User: The target is a DUF2203 domain-containing protein from Phycisphaerae: MDAFETASLSGLSSVAGRKLFSLAEANRALILVRRVTADMVQAYTHLRQLHDLCRMLESKGRVNEAKKNRQAYTVINERLADLNEELEKIGCEIKDYHLGLVDFPSLFNGKEIFLCWKLGEEQIDHWHAVDEGYTGRRPIADLYHPA

The starting nanobody, numbered sequentially along its chain, is: QVQLVESGGGLVQAGDSLRLSCAASGRTSRIFTMAWFRQAPGKEREFVAAINLNGGSTYYADSVRGRFTISKDNAKNTVNLRMNSLKSEDTAIYYCAASTSIIPEFYPNEDEYDYWGQGTQVTVSS

Predicted structure:
Amino acid sequence: MDAFETASLSGLSSVAGRKLFSLAEANRALILVRRVTADMVQAYTHLRQLHDLCRMLESKGRVNEAKKNRQAYTVINERLADLNEELEKIGCEIKDYHLGLVDFPSLFNGKEIFLCWKLGEEQIDHWHAVDEGYTGRRPIADLYHPA
Amino acid sequence: QVQLVESGGGLVQAGDSLRLSCAASGRTSRIFTMAWFRQAPGKEREFVAAINLNGGSTYYADSVRGRFTISKDNAKNTVNLRMNSLKSEDTAIYYCAASTSIIPEFYPNEDEYDYWGQGTQVTVSS
Repeated sequence: MDAFETASLSGLSSVAGRKLFSLAEANRALILVRRVTADMVQAYTHLRQLHDLCRMLESKGRVNEAKKNRQAYTVINERLADLNEELEKIGCEIKDYHLGLVDFPSLFNGKEIFLCWKLGEEQIDHWHAVDEGYTGRRPIADLYHPA
Repeated sequence: QVQLVESGGGLVQAGDSLRLSCAASGRTSRIFTMAWFRQAPGKEREFVAAINLNGGSTYYADSVRGRFTISKDNAKNTVNLRMNSLKSEDTAIYYCAASTSIIPEFYPNEDEYDYWGQGTQVTVSS
């Protein structure tokens, strides 16, 4: 049985209990999601810096300094995991920790799509198909005015 | 707190295909990478393939590149290993592994993986 929904249905599972957002629901969730995502991007930047520092210190034989920084790395890794859990509870998923790119599962005219938001954008204005991998995103206006 | 269960192993003929699955359960929201390792009789356990659960990037050992495909299915935290063109040297116990590190240092290193399954036997007869 293929899981498909009309555009008016939200919260219905398609396969794995995944929440489906209307555009309005996803934009309301952005109040919390933008704050969580901003924290994730900042923490990820810090995590990469610690990771690179640990590798450099180990390569130079500075073992005690590397151990100290690895402890800090572990703390930040746990914080990022906590933040990722918050997004999962909301029902969305971060796709790029550097840019703060977040996908919201959704339906448009019975077809599953991802509503796509990037940290810094005022609202959700983009989408992509579920099968487009790491491809680019398109304006939501394109759903109403296809090629 | 995470349990990994492999399935899909068995006895096949050289040239056949086989699909292994690994299901993760428990506190899986903290798992960022899943991988397959294998251990042939009398040999050290070796890396086979890995996938980042965010974004889906994949990595393969040279010995399996082009023949094996690791993928994430519709269920989060379930990964598959499709093994094509199997050879007798692919005979091994295949282990699923999972990492809590968001930036793993080196995917083939067993020390990057915090959780391990019990393994599933794959036997390729000539």

All structures and effects here are model predictions, untested by experiment.

Is binder serine 101 to alanine a gain, a loss or neutral for binding?

Advisor: Neutral, as predicted. Ser101, in CDR3, only grazes the target's Tyr73 and Asn77, and alanine does the same. The starting design remains the template.

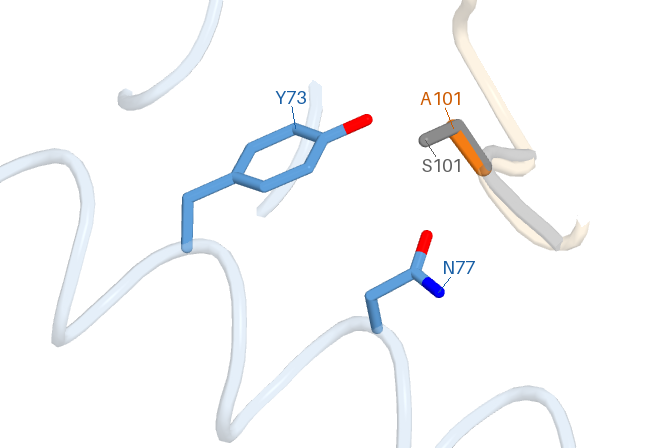
Serine 101 to alanine, with the old side chain gray, the new one orange, and target Tyr73 and Asn77 blue. Dashes in these pictures mark polar contacts in a single prediction; only those that persist from model to model count as bonds in the text.

User: Is glycine 55 to serine predicted to improve on the template?

Advisor: Yes, an improvement. Neither residue at this CDR2 position keeps a contact with the target. Binder Ser29 now rests against target Glu88, but the contacts do not explain how that follows. This design becomes the template.

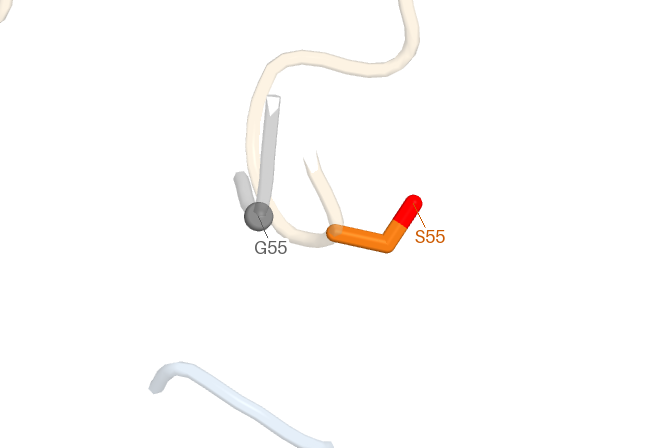
Glycine 55 to serine, with no target residue near enough to show.

User: Does serine 101 to glutamate leave binding increased, decreased or unchanged?

Advisor: Essentially unchanged in the prediction. In the current template, Ser101 hydrogen-bonds to target Tyr73, and glutamate keeps that bond, so the added length and charge seem tolerated. The template keeps serine.

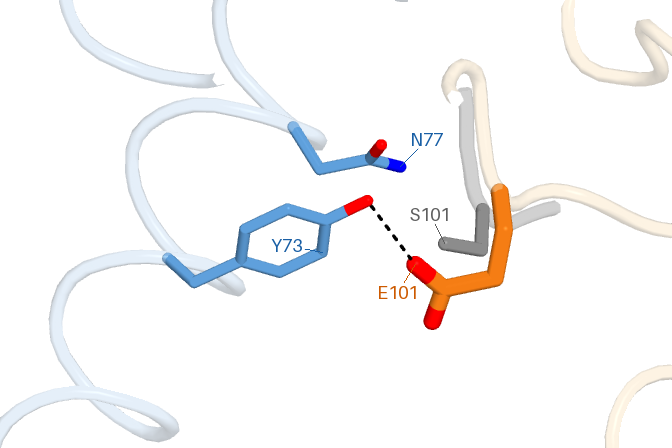
Serine 101 to glutamate, beside target Tyr73 and Asn77.

User: Is arginine 30 to asparagine, together with proline 104 to serine, deleterious?

Advisor: Yes, predicted binding falls sharply. Arg30, in CDR1, forms salt bridges with target Glu78, Asp82 and Glu85 and lies against Ala81. Asparagine offers only a hydrogen bond to target Asn84. In CDR3, Ser104 loses proline's faint touch on target His51, and the binder repositions. Removing a positive charge from an acidic patch is the likelier cause, though the pair cannot be separated.

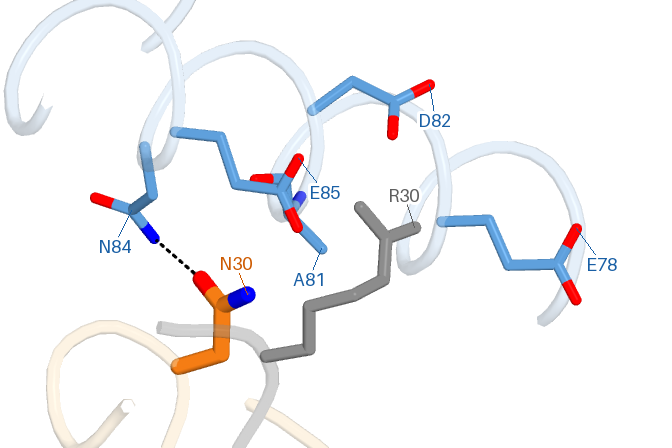
Arginine 30 to asparagine, with target Glu78, Ala81, Asp82, Asn84 and Glu85.

User: Is serine 29 to lysine worth it?

Advisor: Probably not; binding is predicted to fall steeply. Ser29, in CDR1, nestles against target Glu85 and Glu88, hydrogen-bonding to both, and makes a backbone hydrogen bond to Asn84. Lysine trades all that for a salt bridge with Glu88. Target Glu85 also loses its bridge to binder Arg27 and its packing with Arg30. The charge suits the patch, but the long side chain probably does not fit.

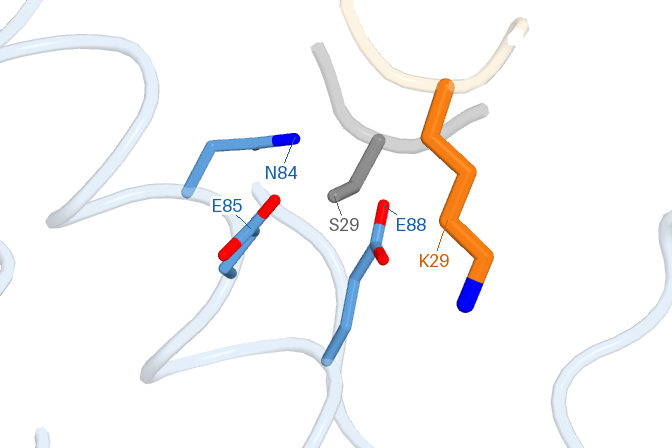
Serine 29 to lysine, with target Asn84, Glu85 and Glu88.

User: What's the verdict on isoleucine 103 to glutamine?

Advisor: Unfavorable: much weaker predicted binding. Ile103, in CDR3, sits against target Tyr44, Leu47, Arg48 and His51, with a backbone hydrogen bond to Tyr73. With glutamine, the binder cannot be placed reliably, so its new contacts are unknown. A polar amide plausibly suits this largely nonpolar contact poorly.

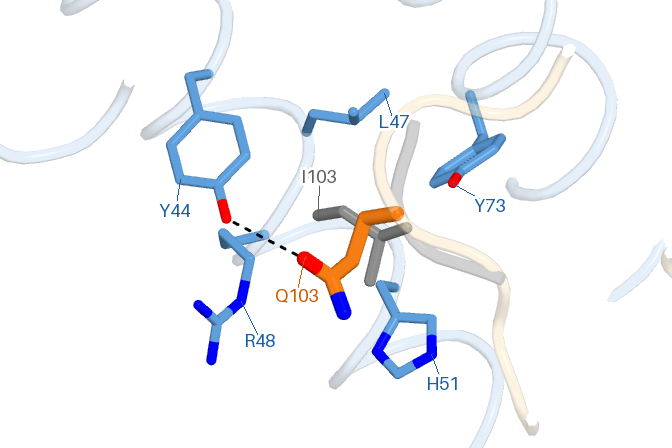
Isoleucine 103 to glutamine, with target Tyr44, Leu47, Arg48, His51 and Tyr73.

User: Threonine 100 to serine: gain, loss or neutral?

Advisor: Neutral, by prediction. Either residue at this CDR3 position makes a backbone hydrogen bond to target Asn77, so threonine's methyl group appears dispensable. The template keeps Thr100.

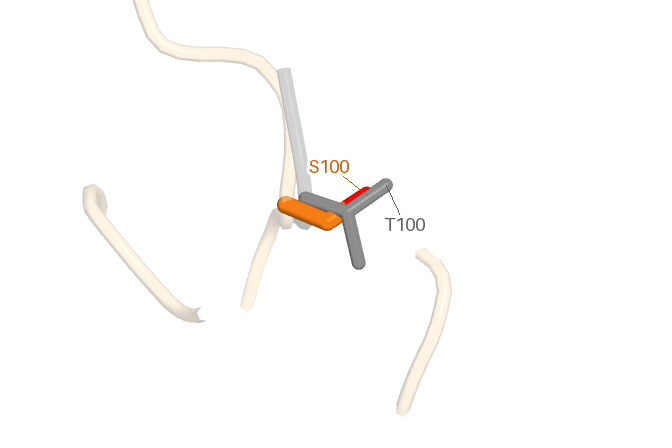
Threonine 100 to serine, with no target residue in view.

User: Does serine 29 to aspartate improve on the template?

Advisor: No, it is predicted to be a large step backward. Aspartate holds none of serine's contacts with target Asn84, Glu85 and Glu88, perhaps because the glutamates repel it. The binder settles differently, parting its Arg27 from target Glu85 and its Ile102 from target Leu47. New contacts, including a salt bridge from binder Glu105 to target Arg48, do not compensate.

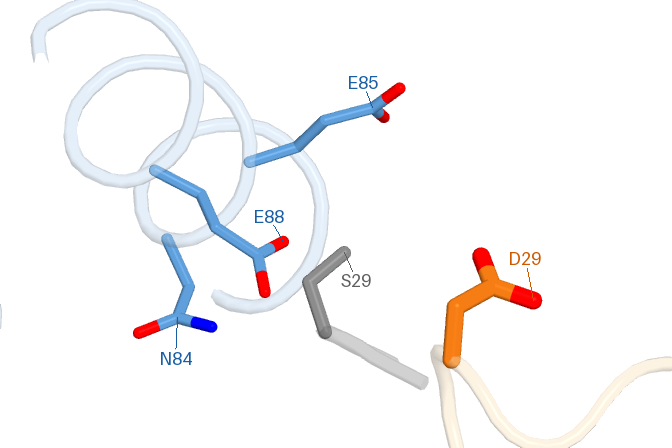
Serine 29 to aspartate, with target Asn84, Glu85 and Glu88.

User: Classify binding after threonine 100 to glutamate plus serine 101 to arginine.

Advisor: Decreased, in the model. The hydrogen bonds from these positions to target Asn77 and Tyr73 disappear. Glu100 merely brushes target Asn77 and Ala81, while Arg101 leans on Asn77. The binder moves, gaining some packing elsewhere but loosening CDR1's hold on target Asn84 and Glu85. Neither substitution can be blamed alone.

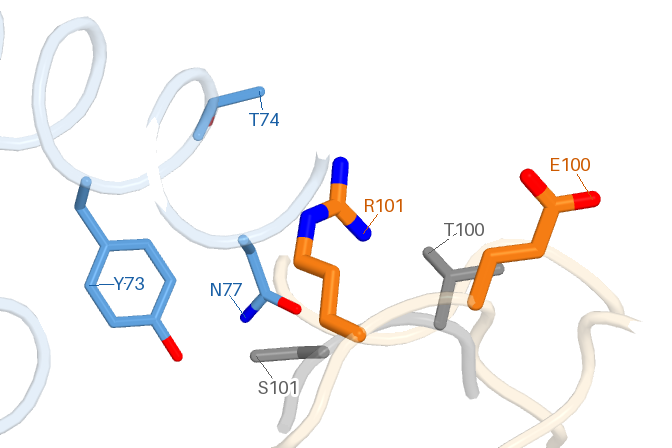
Threonine 100 to glutamate and serine 101 to arginine, with target Tyr73, Thr74 and Asn77.

User: Is serine 29 to histidine deleterious?

Advisor: Yes, weaker binding is expected. Serine's hydrogen bonds give way to a glancing contact with target Glu85. The binder is displaced, and its Arg27 loses the salt bridge to that glutamate. The ring may be too bulky here.

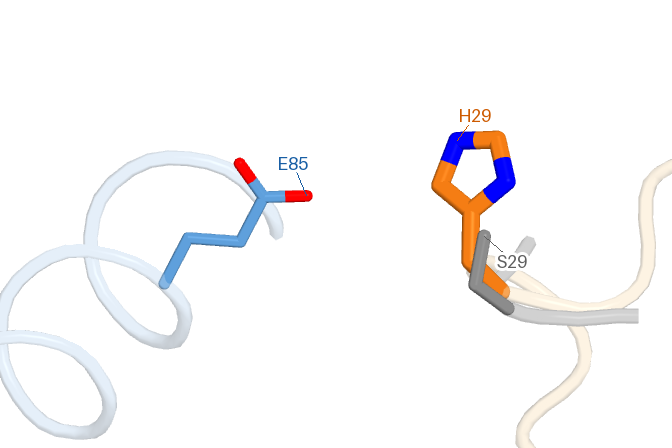
Serine 29 to histidine near target Glu85, with the old binder overlaid on the new pose.

User: What about isoleucine 103 to alanine with glutamate 105 to leucine? Worth it?

Advisor: Probably not; a large drop in binding is predicted. Ala103 touches target Leu47, His51 and Tyr73 but no longer reaches Tyr44 or Arg48, and the backbone bond to Tyr73 goes. Leu105, also in CDR3, gives up a salt bridge with target Arg70, though it removes a like charge near Glu58. Lost nonpolar bulk at 103 would fit the glutamine result, but either substitution may contribute.

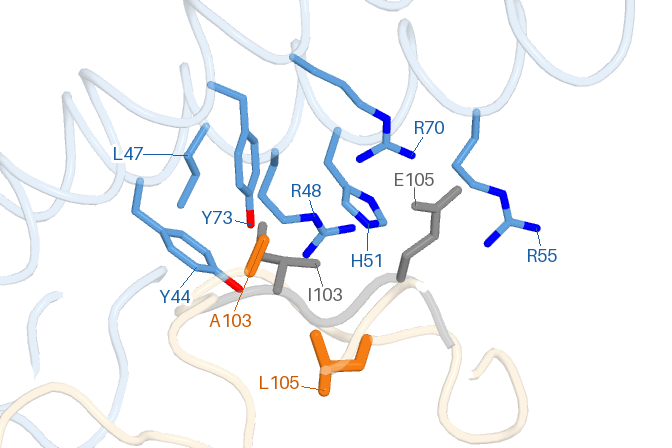
Isoleucine 103 to alanine and glutamate 105 to leucine, with target Tyr44, Leu47, Arg48, His51, Arg55, Arg70 and Tyr73.

User: What's the verdict on serine 29 to glycine?

Advisor: Unfavorable: weaker computed binding. Glycine only skims target Asn84 and loses serine's hydrogen bonds and packing with Glu85 and Glu88. Smallness alone seems insufficient; the site apparently prefers a compact, uncharged polar side chain.

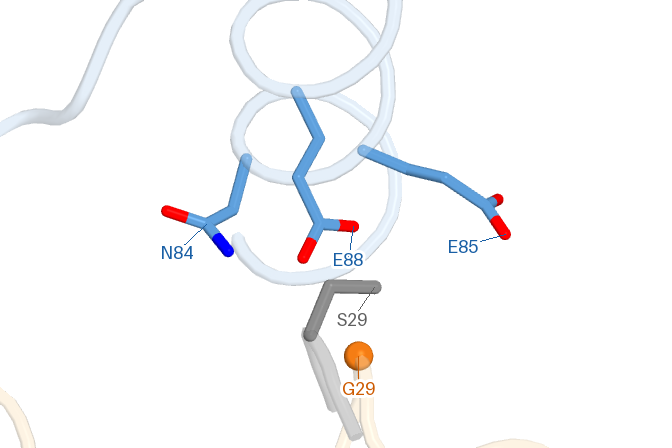
Serine 29 to glycine, with target Asn84, Glu85 and Glu88.

User: Label serine 99 to alanine plus proline 104 to phenylalanine as gain, loss or neutral.

Advisor: A predicted gain. Neither CDR3 position holds the target firmly before or after, but their neighbors gain contacts. Binder Glu105 forms a salt bridge with target Arg48 and lies against His51, and binder Phe106 meets target Arg55. Meanwhile, binder Ser29 loses its hold on target Asn84 and Glu88. Replacing proline may let the loop rearrange, though the credit belongs to the pair. Both join Ser55 in the template.

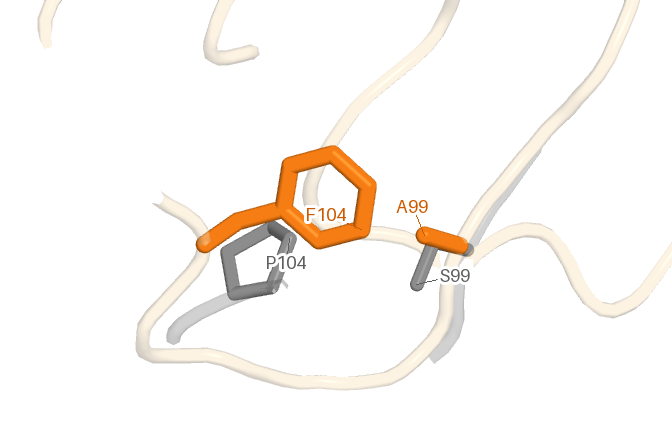
Serine 99 to alanine and proline 104 to phenylalanine, with no target residue near enough to show.

User: Is isoleucine 102 to valine an improvement on that template?

Advisor: Yes, an improvement is predicted. In CDR3, valine keeps isoleucine's packing with target Tyr44, Leu47 and Leu80 and the backbone bond to Asn77, but no longer presses on Asn77 or Tyr97. Binder Phe32 now reaches target Leu80 and Tyr97, and binder Ser29 regains its backbone bond to target Asn84. The shorter side chain may let CDR1 seat more closely. Val102 enters the template.

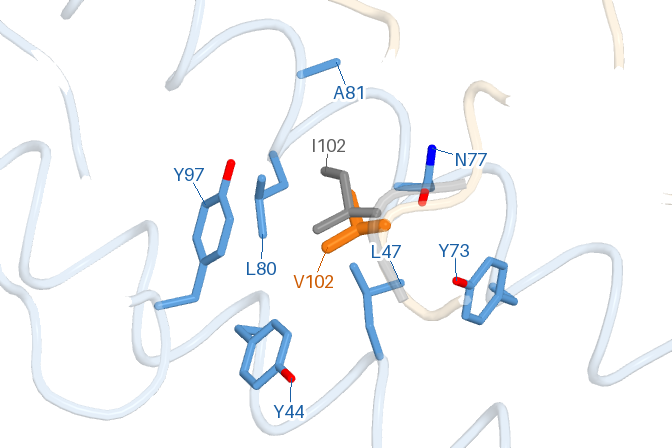
Isoleucine 102 to valine, with target Tyr44, Leu47, Tyr73, Asn77, Leu80, Ala81 and Tyr97.

User: With isoleucine 31 to leucine and threonine 100 to leucine, is binding increased, decreased or unchanged?

Advisor: Greatly decreased, in the prediction. Position 31, in CDR1, has no lasting target contact either way, and Leu100 retains the backbone bond to target Asn77. The losses lie elsewhere: binder Ser29, Asn54 and Ile103 lose contacts with target Glu85, Ile94 and Tyr44, respectively. The local contacts do not explain so large a drop.

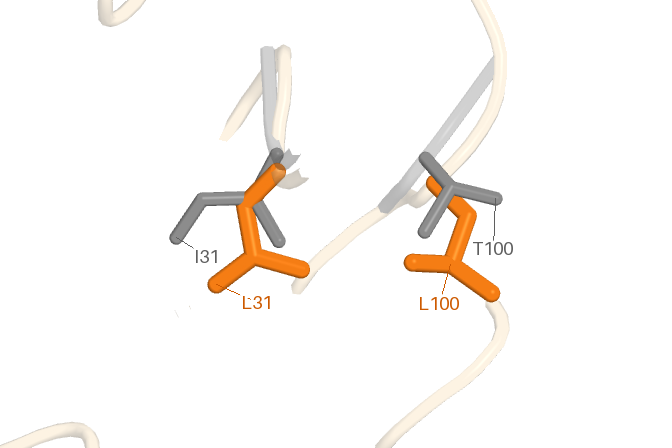
Isoleucine 31 to leucine and threonine 100 to leucine, with no target residue in view.

User: Is arginine 27 to tyrosine with serine 29 to glutamate deleterious?

Advisor: Yes, severely so for modelled binding. Arg27's salt bridge with target Glu85 and Ser29's contacts with Asn84, Glu85 and Glu88 vanish, and neither replacement engages the target. Binder Phe32 and Asn54 also lose packing with target Tyr97. A more negative CDR1 probably suits this acidic helix poorly, though each substitution's share is unknown.

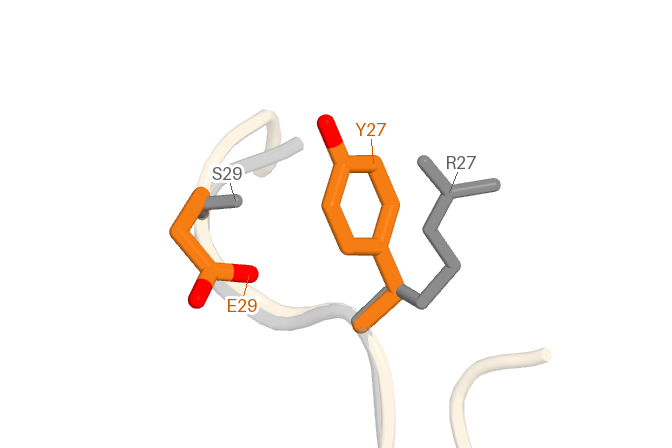
Arginine 27 to tyrosine and serine 29 to glutamate, with the old binder overlaid on the new pose and no target residue shown.

User: Which design is best overall, and what does this target want?

Advisor: The best combines glycine 55 to serine, serine 99 to alanine, isoleucine 102 to valine and proline 104 to phenylalanine. It is predicted to bind far better than the start, with a confidently modelled interface.

Its sequence is: QVQLVESGGGLVQAGDSLRLSCAASGRTSRIFTMAWFRQAPGKEREFVAAINLNSGSTYYADSVRGRFTISKDNAKNTVNLRMNSLKSEDTAIYYCAAATSVIFEFYPNEDEYDYWGQGTQVTVSS

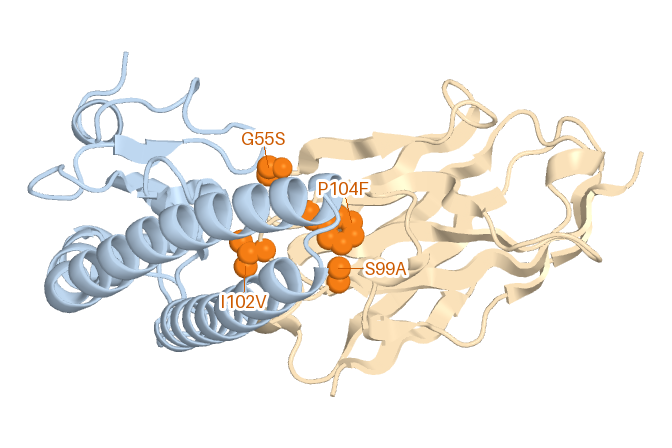
The final complex, with the target pale blue, the binder pale orange, and side chains that differ from the start as orange spheres.

The predictions favor a positively charged CDR1, with Arg27 and Arg30 facing the target's acidic patch of Glu78, Asp82 and Glu85. Between them, small, polar Ser29 outperforms every replacement tried. Nearby, the binder's aromatic Phe32 and polar Asn54 meet target Tyr97.

In CDR3, they favor branched nonpolar side chains against target Tyr44 and Leu47: valine at 102 and isoleucine at 103. Threonine or serine serves at 100, position 101 tolerates alanine or glutamate, and Glu105 pairs with target Arg48. Ser55 and the pair of Ala99 and Phe104 are favored too, apparently through indirect effects.

They disfavor designs that strip CDR1 of its arginines, put charge, bulk or glycine at 29, or make 103 polar or small. Larger residues at 100 also fare poorly, although that evidence, like that for the arginines and Ala103, comes only from paired substitutions.